# Fitting a minibinder to a Pseudomonas integrase

A phenylalanine on a helix of this Pseudomonas integrase faces the second helix of a 77-residue minibinder, which also meets the target through its first helix and a short strand. Every structure here, and every gain, loss or tie, is computed rather than measured.

Target: MALTQQQRDEKRRAKAERLQEEDLRLKARPGTKQALLELMEWAGIEEQGEAMTLMIHHVEALGHHALFRIARHEIEAHRFVARTEPLRLSARKRTGQHLRAICGWADATYSQMIEALIHGIHALGRVHAAKFLTSPRHEISISPRLALAFDRKSMLMIQQDPGDEVISPIAVTR

Starting binder: HSLVDEYFEEMERKAEAIIALFRETVAQLEDVFDRLETASGGERARLEKRLDELLTRMYHYVKEFRRIPGFTLVLDN

Predicted complex (target, then binder):
Amino acid sequence: MALTQQQRDEKRRAKAERLQEEDLRLKARPGTKQALLELMEWAGIEEQGEAMTLMIHHVEALGHHALFRIARHEIEAHRFVARTEPLRLSARKRTGQHLRAICGWADATYSQMIEALIHGIHALGRVHAAKFLTSPRHEISISPRLALAFDRKSMLMIQQDPGDEVISPIAVTR
Amino acid sequence: HSLVDEYFEEMERKAEAIIALFRETVAQLEDVFDRLETASGGERARLEKRLDELLTRMYHYVKEFRRIPGFTLVLDN
Repeated sequence: MALTQQQRDEKRRAKAERLQEEDLRLKARPGTKQALLELMEWAGIEEQGEAMTLMIHHVEALGHHALFRIARHEIEAHRFVARTEPLRLSARKRTGQHLRAICGWADATYSQMIEALIHGIHALGRVHAAKFLTSPRHEISISPRLALAFDRKSMLMIQQDPGDEVISPIAVTR
Repeated sequence: HSLVDEYFEEMERKAEAIIALFRETVAQLEDVFDRLETASGGERARLEKRLDELLTRMYHYVKEFRRIPGFTLVLDN
């Protein structure tokens, strides 16, 4: 699709504001990346950032009681271990908010929390762990005219509510 | 019956409730588009107002769905 230079610049700025990503450079104890890779294999996920994002969102949504059952032992037992394995997460604004919340609940740093989630969820076993790394799909058929009208309406609604949340990915298939 | 299972079942119930309302709204929107093909005058004006109201509802349901982590909405056209 051919866009004017002004349209391309506007679209680029809107995307940057919408995403508001934070680059988190974390460290974890030895064995953490292997556990993450196993979780990813169990769930069929190819991106480490996606796996971590899903775990953060699910645990925050389930609440502090679930967090404590999953991660508290890992945090307390490994609070002062050497953290030599690098992990990276590009966190969207909402993911960052969720991560800060769960870290606050458990009085943990970002590195401690991500490490504890990976190990704690991995310890649940393949069946239960997969629930933290899945995104069940709900498919709804819509006409091309409705898709276009909704896209236009969504753009207008976002303009009227500055700071509105980024619309979640909507997969449009043919 | 783990606590994990109960937590995810609650999230599934919330997602299904929003999806049901979303499906109904989509069905009404498609009907309005069909009727607009042959509408004129006052009927057309009324249908255009209803279209805007339904699109606003659809937007609202998408926003609410995004607050339920772990689920993906796929619009298939």

Each design mutates the reference, meaning the best binder so far.

## G to A at position 70, D to V at position 76

Do these mutations impair binding?

Result: No, predicted binding improves. Strand residue V76 keeps its backbone hydrogen bonds to target I140 and I142 and now leans against target E139. Removing a negative charge near that glutamate may help, though neither mutation is isolated. Loop position 70 still only grazes the target. Both carry forward.

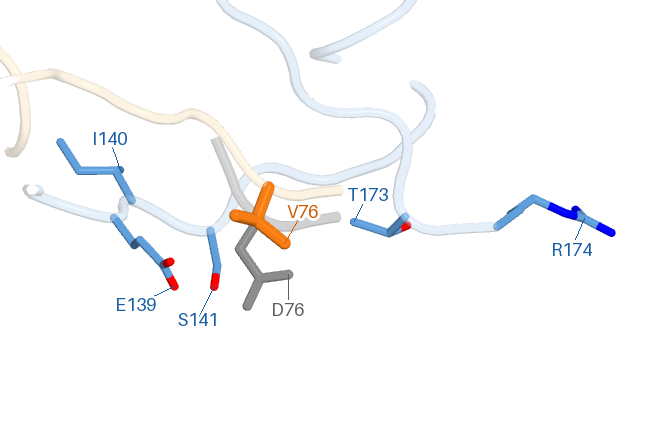
D to V at position 76 near target E139 and I140, with the old side chain gray, the new orange and the target blue. The close-ups each come from a single predicted structure, whose polar contacts are dashed; some don't hold up in repeat predictions, and the text doesn't count them.

## T to S at position 56, V to N at position 74

Is binding up, down or flat?

Result: Down, in the prediction. S56 preserves the hydrogen bond to target K153. N74 stays paired with the target strand but loses target R137. Asparagine's weaker preference for strands may contribute.

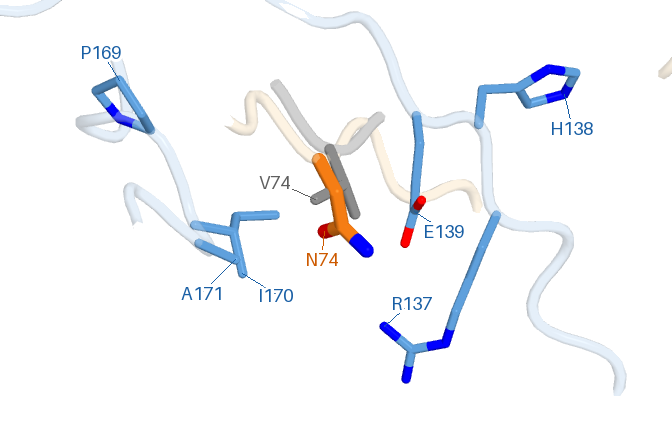
V to N at position 74, beside target R137, H138 and E139.

## R to K at position 66, A to G at position 70

How does this design compare with the reference?

Result: It is predicted to bind more weakly. K66 loses arginine's hydrogen bond to the backbone of target I167, while position 70 remains peripheral. Either mutation could be responsible.

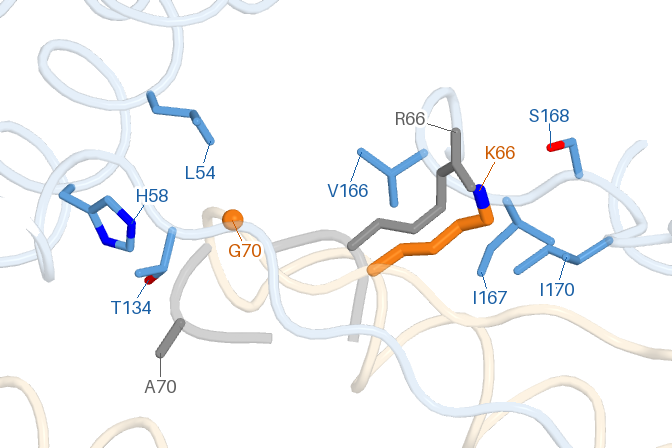
R to K at position 66 and A to G at position 70, near target I167 and H58.

## L to F at position 3

Is this mutation neutral for binding?

Result: No, it is predicted to be beneficial. On the first helix, leucine touches target R69, whereas phenylalanine also reaches target I70, probably burying more nonpolar surface. This becomes the reference.

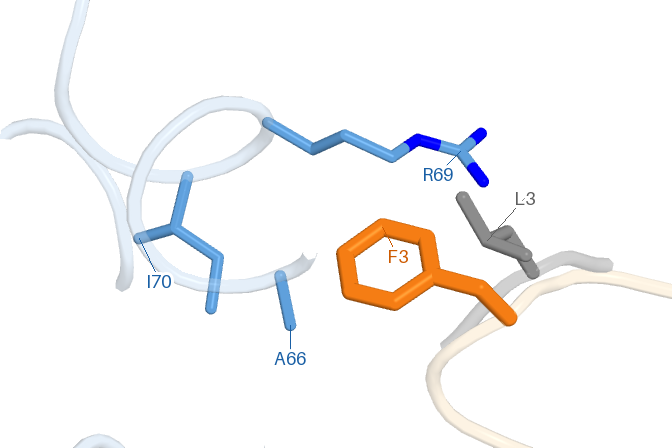
L to F at position 3, beside target A66, R69 and I70.

## F to V at position 8, R to A at position 23

Does this pair weaken binding?

Result: Yes, predicted binding is severely impaired. F8 rests against target H58, K131 and F132, of which valine retains only K131. A23 largely withdraws from target I140. Both first-helix positions lose contact, so this design alone cannot divide the blame.

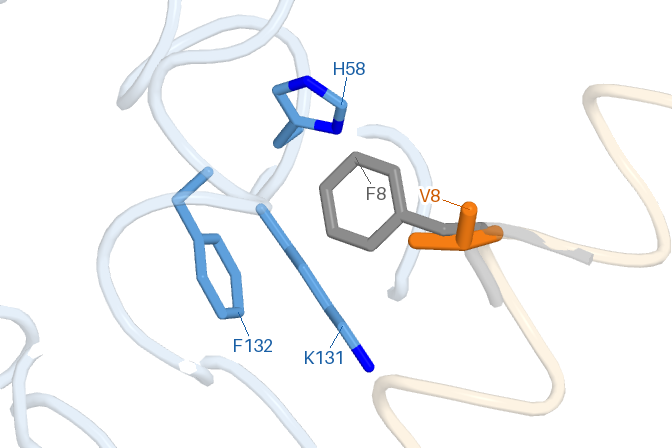
F to V at position 8, among target H58, K131 and F132.

## L to F at position 55, R to I at position 66

Up, down or flat: where does binding go?

Result: Down, as modelled. On the second helix, F55 adds target L146 to leucine's contacts, but I66 gives up a hydrogen bond to target S168 and contact with target I170. Binder T56 and Y59 also lose hydrogen bonds, perhaps because the helix shifts.

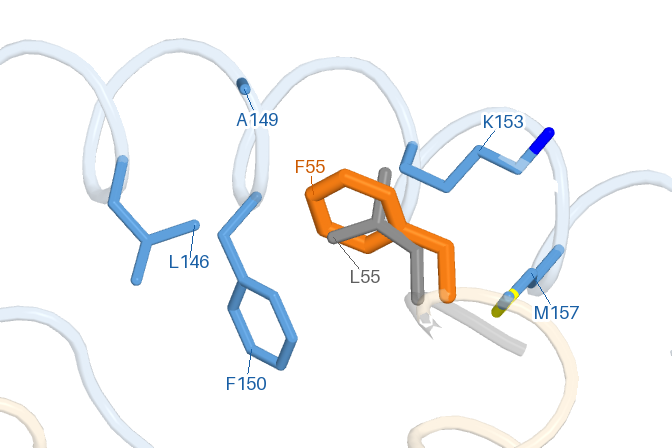
L to F at position 55, near target L146, F150 and K153.

## F to V at position 8, A to G at position 70

How does this design bind beside the reference?

Result: It is expected to bind far more weakly. V8 again loses target H58 and F132, while position 70 only skims the surface either way. The repeated drop suggests the missing aromatic ring matters.

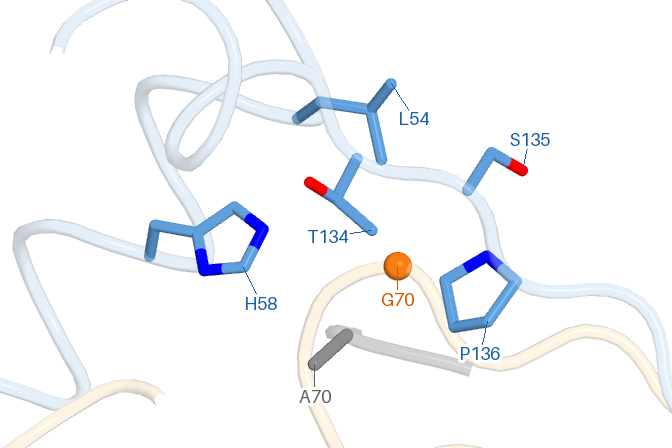
A to G at position 70, near target H58, S135 and P136.

## Y to W at position 7, Y to L at position 59

Is this pair neutral?

Result: Yes, about neutral in the prediction. W7 extends beyond target L62 to target A66, R69 and I70. L59 trades a hydrogen bond to target D164 for contact with target F150. Gains and losses may cancel, and the reference stays.

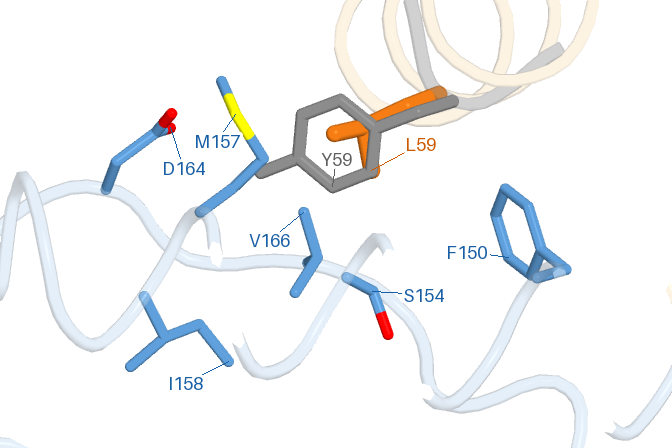
Y to L at position 59, near target F150, M157 and D164.

## L to F at position 75

Does this mutation impair binding?

Result: No, predicted binding is left about intact. The ring keeps leucine's contacts with target I142 and F150, but loses target I170 and backbone pairing with target A171. Those contacts appear dispensable here. The mutation is not kept.

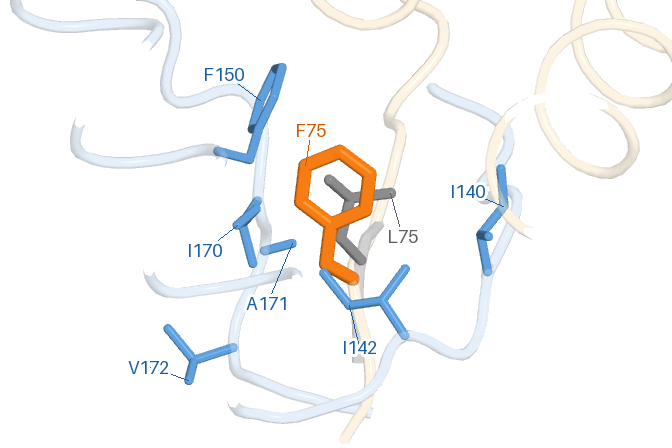
L to F at position 75, among target I142, F150 and I170.

## F to W at position 22, M to Y at position 58

Does binding go up, go down or stay flat?

Result: Sharply down, by prediction. W22 still meets target I140 and Y58 still meets target F150, but binder V62 loses that phenylalanine. The bulkier side chains may crowd this hydrophobic patch.

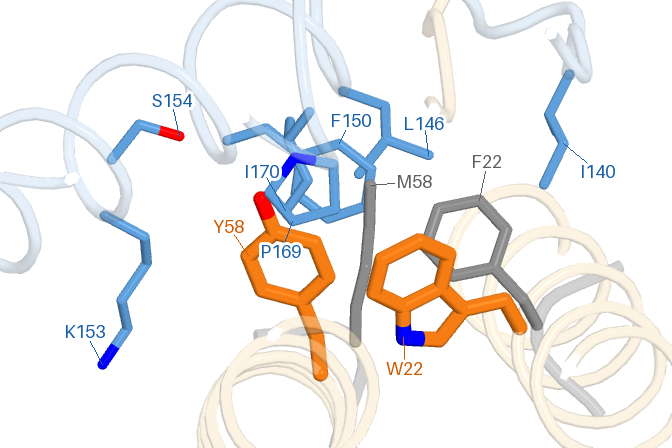
F to W at position 22 and M to Y at position 58, near target I140 and F150.

## V to I at position 62, R to H at position 66

How does binding compare with the reference?

Result: It is predicted to be about the same. I62 maintains contact with target F150. H66 loses target S168 and I170, suggesting arginine's contacts are not essential. Neither mutation is retained.

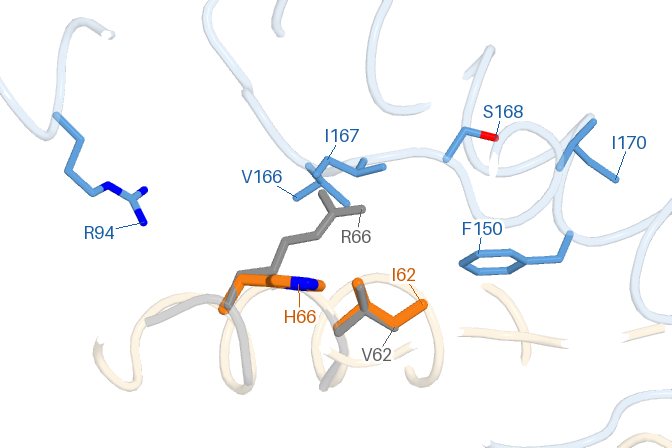
V to I at position 62 and R to H at position 66, near target F150 and R94.

## F to V at position 71, V to I at position 74

Are these mutations neutral?

Result: Yes, roughly neutral as computed. V71 exchanges a backbone hydrogen bond to target S135 for contact with target I140. Backbone pairing at position 74 shifts from target H138 and I140 to target I140 and I142, which may serve equally well. The reference stands.

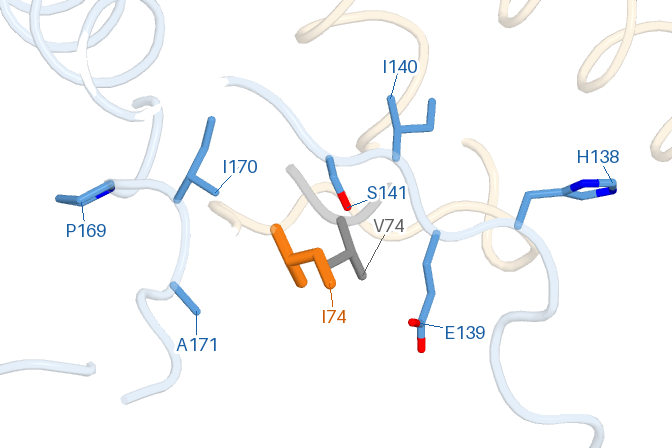
V to I at position 74, alongside target H138, E139 and I140.

## R to A at position 23

Does this mutation alone impair binding?

Result: No, predicted binding is essentially intact, although alanine gives up arginine's contact with target I140. This points to valine at position 8 as the cause of their earlier joint loss. The reference is unchanged.

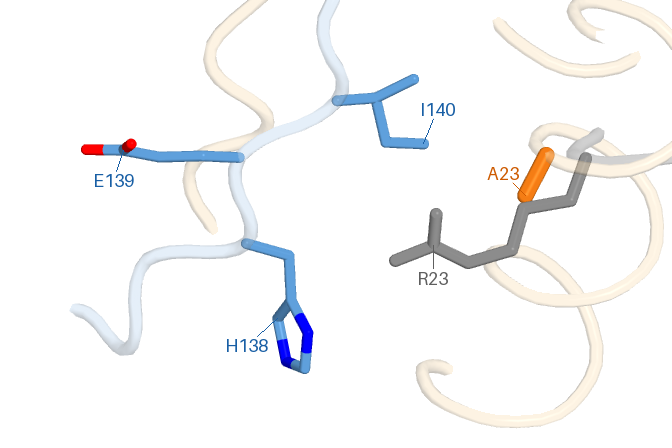
R to A at position 23, near target H138, E139 and I140.

## D to Y at position 52, M to Y at position 58

Is binding up, down or flat here?

Result: Far down, in the model. Y52 forfeits the salt bridge to target K153. Y58 adds target I170, but binder V62 again loses target F150. Crowding by Y58 is plausible, though this mutation is never tested alone.

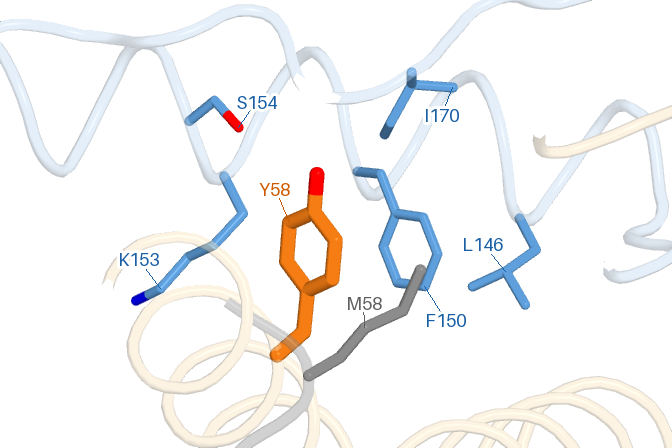
M to Y at position 58, beside target F150 and I170.

## A to G at position 70, L to F at position 75

How does this combination compare with the reference?

Result: It is predicted to bind more tightly. G70 gains a backbone hydrogen bond to target S135, while F75 retains target I142 and F150. Since F75 alone is neutral, glycine appears to help in this setting, perhaps by letting the loop adjust. Both carry forward.

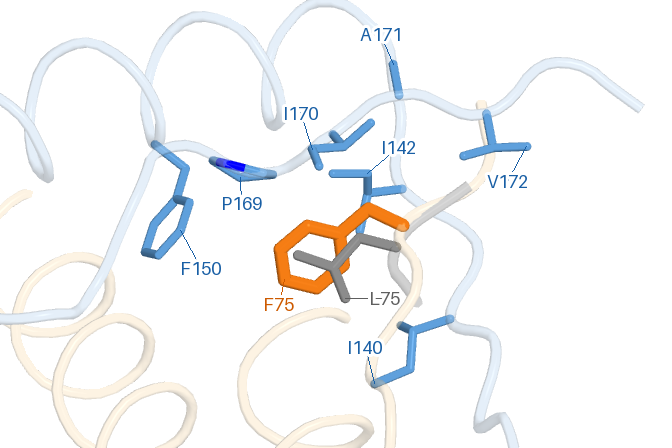
L to F at position 75, near target I140, I142 and F150.

## H to I at position 1, R to Q at position 67

Is this a neutral change?

Result: Yes, predicted binding hardly moves. I1 keeps target H128 but loses target L124. Q67 removes a positive charge near target R94, along with most of that contact. These effects may offset each other, and neither mutation is kept.

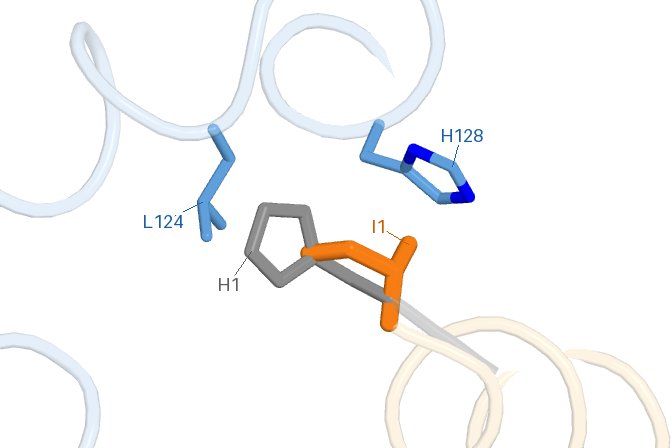
H to I at position 1, beside target L124 and H128.

## What this target wants

The best design combines L to F at position 3, L to F at position 75 and D to V at position 76. Its predicted binding is far better than the starting binder's, and its interface is modelled with confidence.

Final binder: HSFVDEYFEEMERKAEAIIALFRETVAQLEDVFDRLETASGGERARLEKRLDELLTRMYHYVKEFRRIPGFTLVFVN

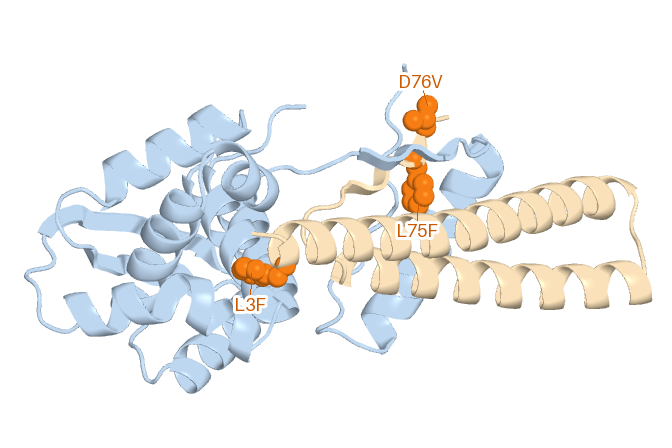
The final complex, with the target pale blue, the binder pale orange and side chains that differ from the start as orange spheres.

On the first helix, the predictions favor aromatic rings: F3 against target R69 and I70, and F8 against target H58, K131 and F132. Acidic E30, D34 and E37 form salt bridges with target R145, though they are never varied.

The favored strand pairs its backbone with the target's and carries hydrophobic residues at positions 74 to 76, with glycine at 70 when 75 is phenylalanine. Around target F150, the predictions favor moderately sized nonpolar side chains such as binder L55, M58 and V62. Position 23 needs no arginine.

They argue most clearly against valine at position 8 and, on evidence from paired mutations only, against tyrosine at 58 and asparagine at 74.